Reading an antibody interface on SpoVG

A valine sits in a loop of the putative septation protein SpoVG, a small hydrophobic side chain with glutamates and an arginine for neighbours. It is part of the site facing our binder, an antibody Fv.

Target sequence: MNITDIKIRKLFSEGKVRAIVSIIFDGEFAVHDLKVIEGVERLFVAMPNRRSEDGRFQDIVHPISSDSRTQIESAILEKYEEAVAQADAEPHVETMNG

Starting design: VH: QVQLQESGPGLVKPSETLSLTCTVSGFSVADYYLHWVRQAPGKGLEWLGVIIDEERAEYNTPFTSRLTISVDTSKNQFSLKLSSVTAADTAVYYCARLNLRGNNHWGQGTLVTVSS VL: EIVLTQSPDFQSVTPKEKVTITCRASQSVGKSLHWYQQKPDQSPKLLIKHASKLMSGIPSRFSGSGSGTDFTLTINSLEAEDAATYYCQQSEKRSFTFGQGTKLEIK

That valine is target V40, in the stretch from E38 to L43. The site also includes the target's S13 to K16 loop, R18 on a strand, and Y80 and E81 on a helix. Numbering runs sequentially along each chain and follows no antibody scheme.

Every structure and outcome here comes from a computed prediction, and none from an experiment. Each trial makes substitutions in the parent, meaning the best design so far, and is judged against it.

1. Q: Heavy-chain L100 lies against target E38, E41, R42 and L43, while light-chain S91 grazes target E41. Does heavy-chain L100V + light-chain S91G make a better or a worse binder? A: A worse one, by prediction. The variant has no reliable pose, so any explanation is tentative, but the shorter valine may not reach as far as leucine.

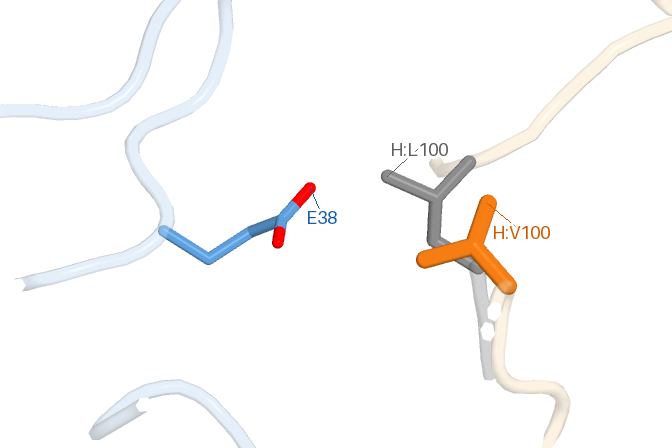
Heavy-chain L100V near target E38, with the old binder overlaid on the new pose, the old side chain gray, the new one orange and the target blue. In every panel, a dashed line is a polar contact in that particular model; the text goes by what most predictions agree on, which may be fewer bonds.

2. Q: Heavy-chain Y32 rests on target E14 and G15. Its neighbour Y33 covers target K16 and E38 to V40, hydrogen-bonding to the E38 backbone. What is the impact of heavy-chain Y32R + Y33Q on binding? A: Strongly negative, the prediction says. No dependable pose emerges. Flexible polar side chains probably replace these broad rings poorly, though neither substitution is tested alone.

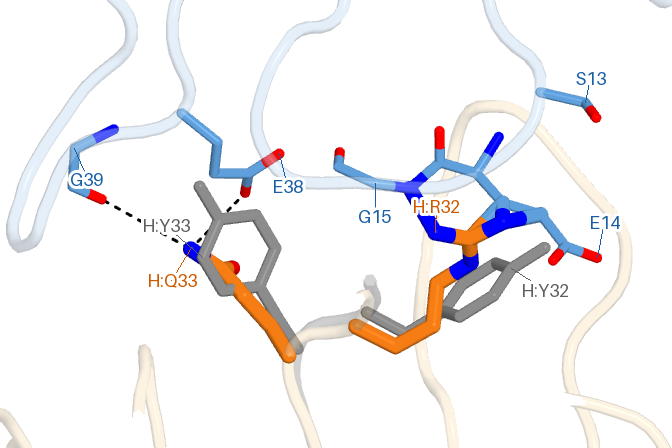
Heavy-chain Y32R + Y33Q with target S13, E14, G15, E38 and G39, the old binder overlaid on the new pose.

3. Q: Heavy-chain Y33 and light-chain F96 both press against target V40. Does the heavy-chain Y33T + light-chain F96I variant bind less well than the parent? A: Yes, it is predicted to bind less well. Its placement is uncertain, but smaller, branched side chains may leave the target valine poorly covered.

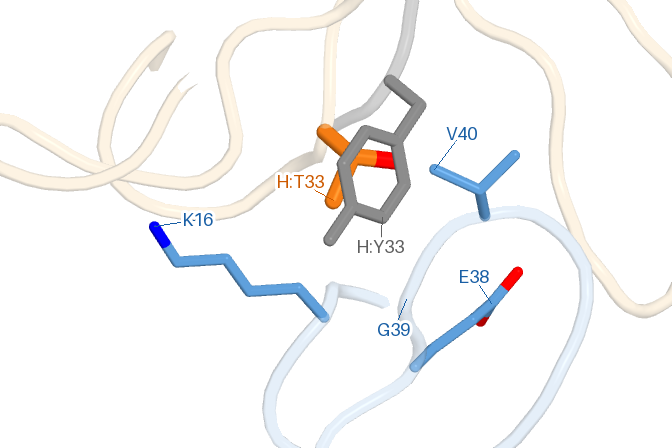
Heavy-chain Y33T with target K16, E38, G39 and V40.

4. Q: Heavy-chain D31 shares a backbone hydrogen bond with target K16, while heavy-chain G102 has no lasting target contact. Does heavy-chain D31Y + G102I strengthen binding? A: No, predicted binding weakens. The pose is too uncertain to show why, although added bulk could disturb either binder loop.

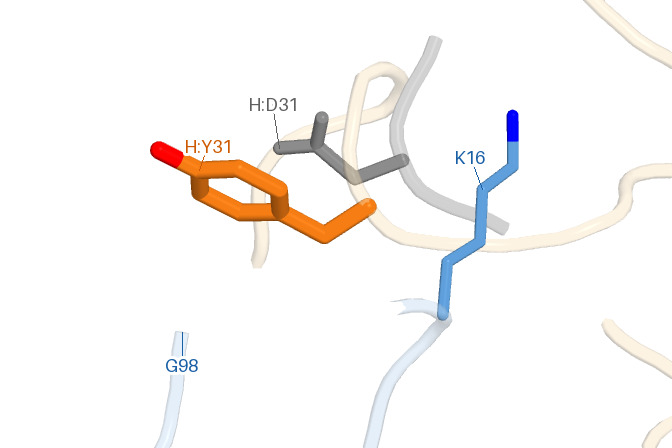
Heavy-chain D31Y with target K16 and G98.

5. Q: Light-chain S91 grazes target E41, and light-chain R94 lies along target V40 and E41, forming a salt bridge with the latter. What should we expect from light-chain S91Y + R94T? A: Expect stronger binding, probably, and this becomes the parent. Light-chain Y91 remains peripheral, while the T94 backbone hydrogen-bonds to target E41. Heavy-chain Y32 trades packing for a hydrogen bond at target E14, and heavy-chain N99 meets target E38. Compact threonine may let the loops settle differently, but the gain belongs to the pair.

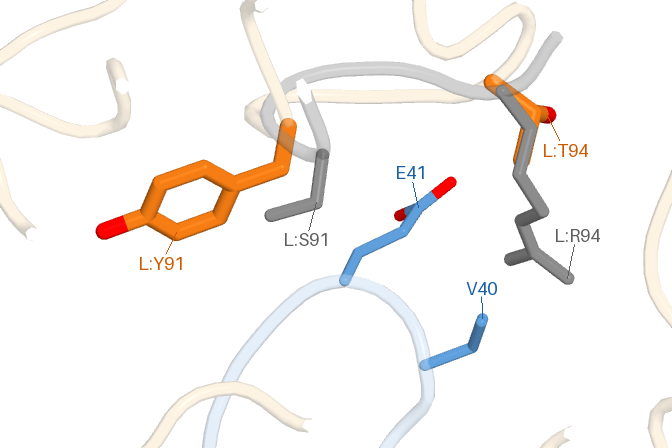
Light-chain S91Y + R94T with target V40 and E41.

6. Q: Heavy-chain R97 now only brushes target E14, and light-chain F96 rests against target V40 and E41. Which way, if any, does heavy-chain R97K + light-chain F96K move binding? A: Downward, as modelled. Heavy-chain K97 forms a salt bridge with target E14, and light-chain K96 hydrogen-bonds to the target V40 backbone. These polar contacts apparently fail to repay the loss of aromatic packing.

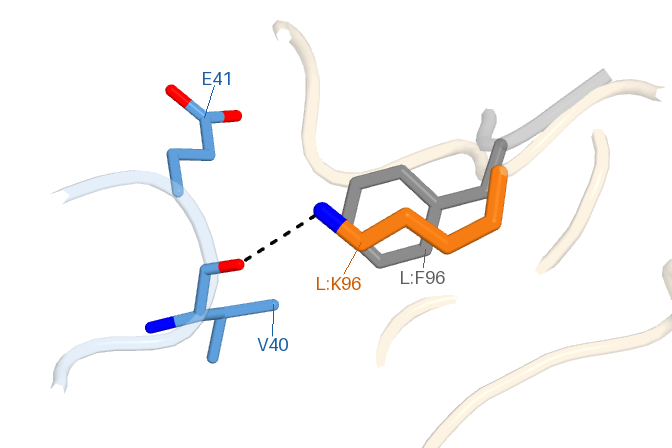
Light-chain F96K with target V40 and E41, the old binder overlaid on the new pose.

7. Q: Heavy-chain H35 skims target V40, which light-chain F96 contacts more fully. Is the binder better or worse with heavy-chain H35F + light-chain F96R? A: Worse, according to the prediction. There is no trustworthy pose to inspect, but a charged side chain may again be a poor partner for the valine.

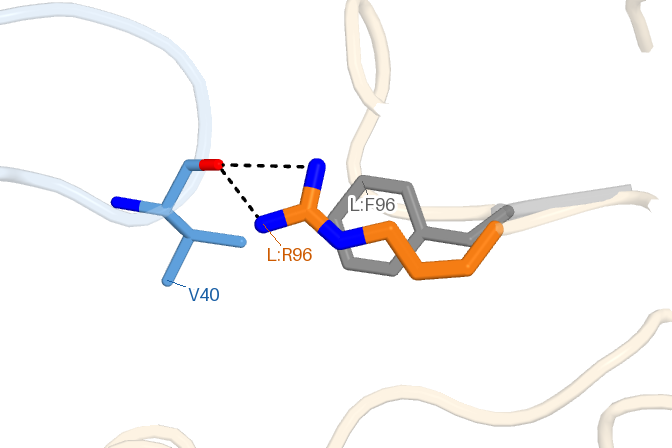
Light-chain F96R near target V40, the old binder overlaid on the new pose.

8. Q: Heavy-chain V50 and light-chain F96 both lean on target V40. How does heavy-chain V50M + light-chain F96M affect binding? A: The expected effect is negative. The complex cannot be modelled with confidence. Methionine is hydrophobic too, which suggests that shape or rigidity matters at one or both positions.

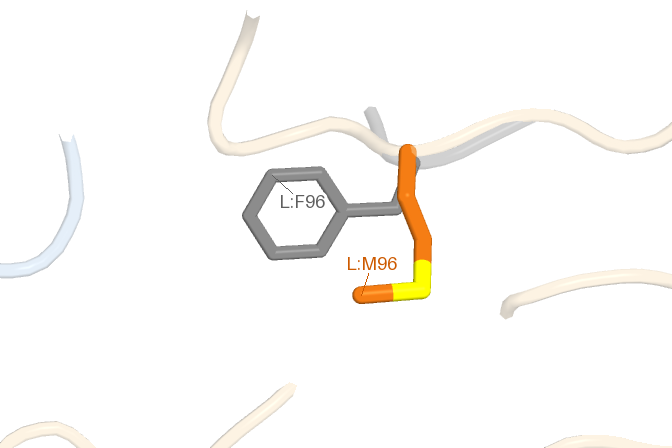
Light-chain F96M, the old binder overlaid on the new pose, with no target residue close enough to draw.

9. Q: Heavy-chain N99 sits against target E38. Does the heavy-chain N99R variant bind less well than the parent? A: No, it is predicted to bind better, and it is carried forward. The arginine forms salt bridges with target E14 and E38 and hydrogen-bonds to the backbone of target S13 and G15. Heavy-chain R101 also regains a salt bridge with target E81. A long cation linking the acidic residues plausibly outweighs repulsion from nearby target R18.

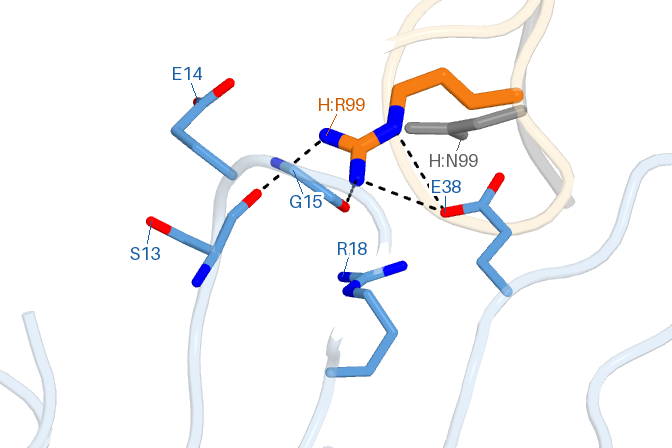
Heavy-chain N99R with target S13, E14, G15, R18 and E38.

10. Q: Heavy-chain D31 lightly touches target G15 and K16, while light-chain F96 covers target V40 and E41. Does heavy-chain D31A + light-chain F96G strengthen binding? A: No, computed binding gets far weaker. Heavy-chain A31 makes a backbone hydrogen bond with target K16, but light-chain G96 has no stable hold on the target. The missing ring is the likelier cause.

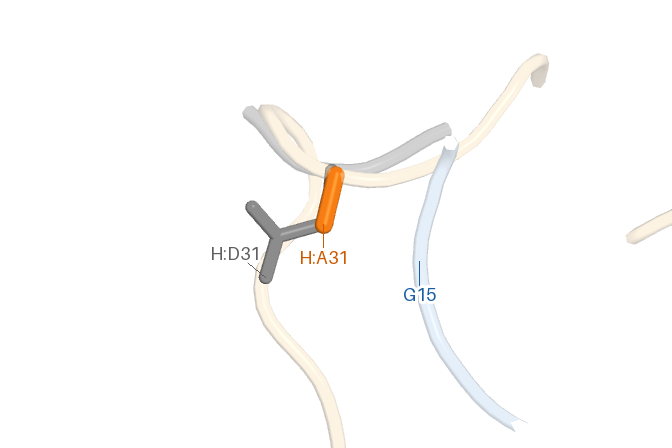
Heavy-chain D31A near target G15.

11. Q: Light-chain S95 makes no consistent contact with the target. What would you expect from light-chain S95P? A: Expect roughly unchanged binding, so the parent stays. Proline also stays clear of the target, and light-chain F96 loses its packing against target E41. The binder loop seems to tolerate a more constrained backbone here.

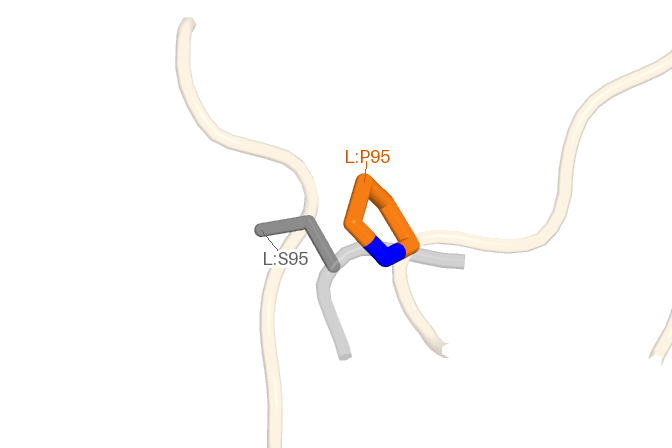
Light-chain S95P, with no target residue close enough to draw.

12. Q: Heavy-chain R99 bridges target E14 and E38, while heavy-chain R101 touches target L43 and pairs with target E81. In what direction does heavy-chain R99S + R101L move binding? A: Predicted binding goes down. The serine hydrogen-bonds to target E38 and the leucine rests on target R18. Neutral contacts probably cannot replace the lost charge pairing, though the two effects are not separated.

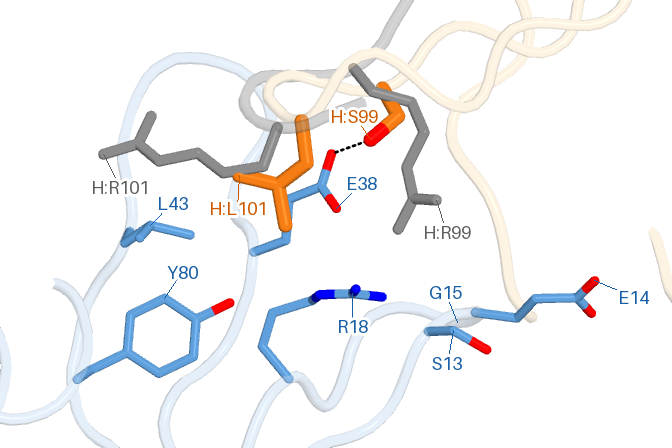
Heavy-chain R99S + R101L with target residues including E14, R18, E38, L43 and Y80.

13. Q: Besides its salt bridges, heavy-chain R99 bonds to the backbone of target S13 and G15. Does heavy-chain R99Q alone give a better or a worse binder? A: A far worse one, by prediction. Glutamine touches target E14 and hydrogen-bonds to the target G15 backbone, but cannot form salt bridges. Heavy-chain R97 pairs with target E14 without rescuing the result. Arginine's charge and reach both seem valuable at heavy-chain position 99.

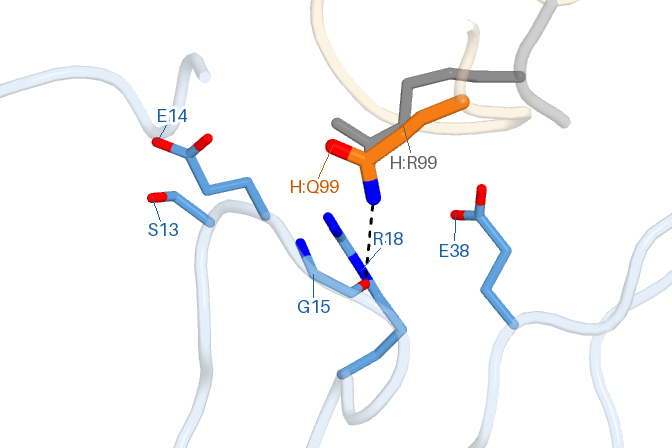
Heavy-chain R99Q with target S13, E14, G15, R18 and E38.

14. Q: Light-chain Y91 and E92 make only glancing contact with target E41. How would you describe the impact of light-chain Y91S + E92D? A: Positive for predicted binding, making this the new parent. The restored serine stays peripheral, while light-chain D92 engages target R42 through a salt bridge and a backbone hydrogen bond. Heavy-chain L100 also regains contact with target L43. Light-chain E92 makes the same bonds in the starting design, so the shorter acid may simply position them better, although the serine could contribute too.

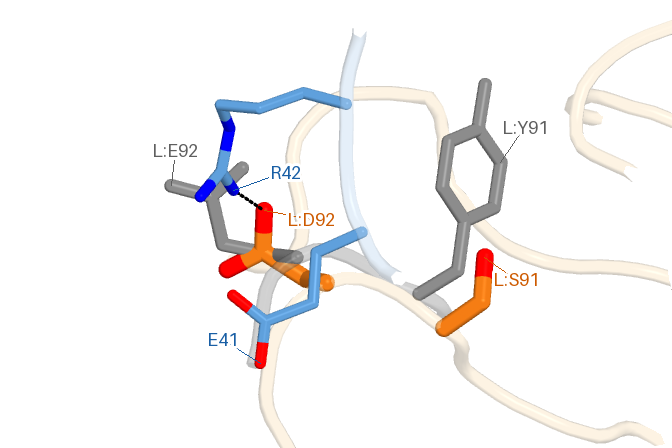
Light-chain Y91S + E92D with target E41 and R42.

15. Q: Heavy-chain L100 nestles against target E38, R42 and L43, and light-chain T94 hydrogen-bonds to target E41. Does heavy-chain L100E + light-chain T94H bind less well than the parent? A: Yes, far less well in the prediction. The glutamate keeps leucine's contacts and even bonds to the target R42 backbone, while the histidine only skims target E41. Placing an acid near target E38 and E41 is probably costly, as may be the loss of threonine's bonds.

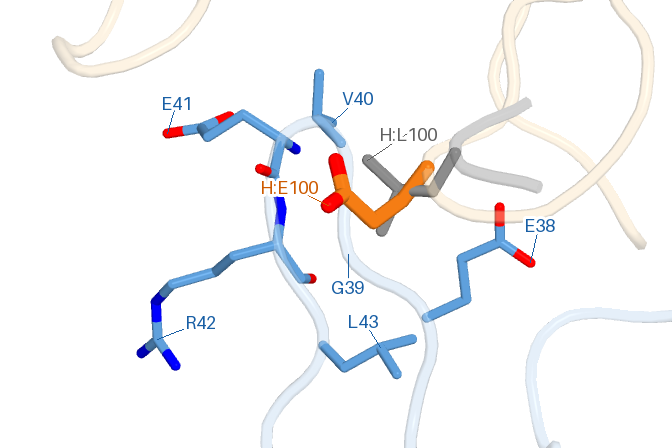
Heavy-chain L100E with target E38 through L43.

16. Q: Heavy-chain R101 forms a salt bridge with target E81, as light-chain D92 does with target R42. Does heavy-chain R101S + light-chain D92S strengthen binding? A: No, modelled binding stays about the same, and the parent is kept. Those bridges vanish, along with the one between heavy-chain R99 and target E14. The contacts do not explain this tolerance, though exposed salt bridges often contribute little because water competes for the charges.

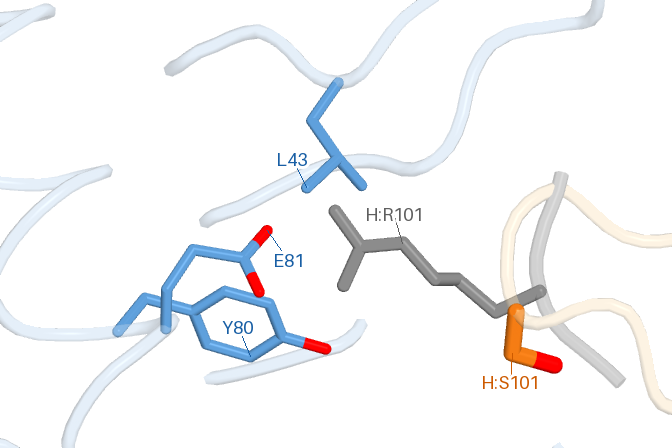
Heavy-chain R101S with target L43, Y80 and E81.

17. Q: Heavy-chain Y32 lies over target E14 and G15 and hydrogen-bonds to both, while heavy-chain R97 just reaches target E14. What should we expect from heavy-chain Y32H + R97T? A: Expect weaker binding, most likely. The histidine merely brushes target G15 and K16, and the threonine has no persistent contact. Losing tyrosine's packing and bonds is a plausible cause.

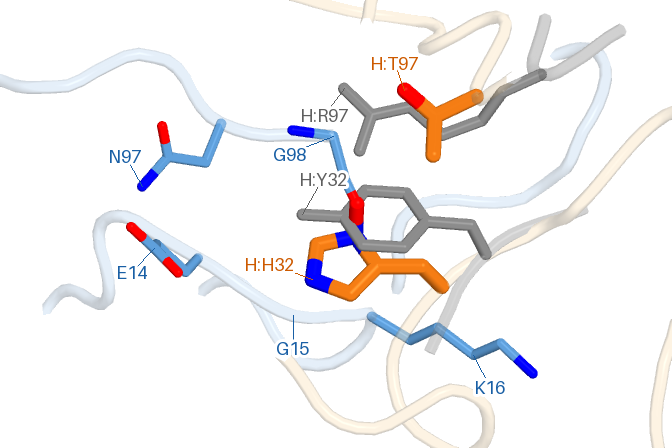
Heavy-chain Y32H + R97T with target E14, G15, K16, N97 and G98.

18. Q: Heavy-chain Y32 holds target E14 and G15, and heavy-chain L100 meets target E38, R42 and L43. Which way does heavy-chain Y32F + L100F move binding? A: Downward, as computed. Without the hydroxyl, heavy-chain F32 only grazes target K16. Heavy-chain F100 keeps its backbone bond to target E38, but its packing shifts to target E41, R42 and L43. The lost hydrogen bonds, the bulkier ring or both may be responsible.

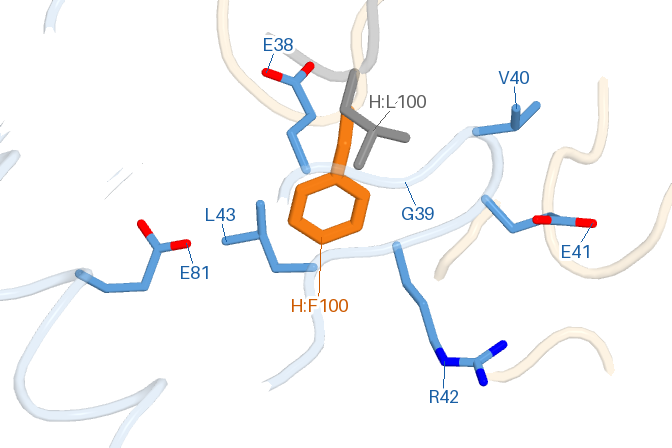
Heavy-chain L100F with target E38 through L43 and E81.

The best design overall comes from trial 14. It differs from the start by heavy-chain N99R and light-chain E92D + R94T. It is predicted to bind far better than the starting design, with moderate confidence in the modelled interface.

Final design: VH: QVQLQESGPGLVKPSETLSLTCTVSGFSVADYYLHWVRQAPGKGLEWLGVIIDEERAEYNTPFTSRLTISVDTSKNQFSLKLSSVTAADTAVYYCARLRLRGNNHWGQGTLVTVSS VL: EIVLTQSPDFQSVTPKEKVTITCRASQSVGKSLHWYQQKPDQSPKLLIKHASKLMSGIPSRFSGSGSGTDFTLTINSLEAEDAATYYCQQSDKTSFTFGQGTKLEIK

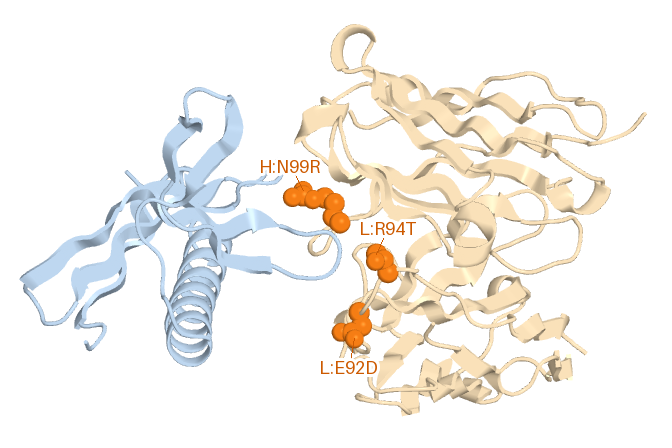
The whole final complex, with the target pale blue, the binder pale orange and the side chains that differ from the start as orange spheres.

So what does SpoVG want from a binder? The predictions most clearly favor arginine at heavy-chain position 99, within reach of target E14 and E38. Single substitutions place it above asparagine and far above glutamine.

They also favor aromatic rings around target V40, supplied by heavy-chain Y33 and light-chain F96. Heavy-chain Y32 offers a ring and a hydroxyl to target E14 and G15, and heavy-chain L100 provides a medium-sized hydrophobic side chain beside target L43. Facing target E41 and R42, the preferred design has compact polar residues, light-chain T94 and D92. All of this rests on paired substitutions, so individual contributions are less certain. Light-chain S95P is tolerated, as is replacing heavy-chain R101 and light-chain D92 together with serine.

The predictions disfavor variants that remove those rings, put a charge at light-chain position 96, place an acid at heavy-chain position 100 or neutralize heavy-chain R99. On this surface, a new hydrogen bond or salt bridge is not expected to make up for a side chain that suits its surroundings poorly.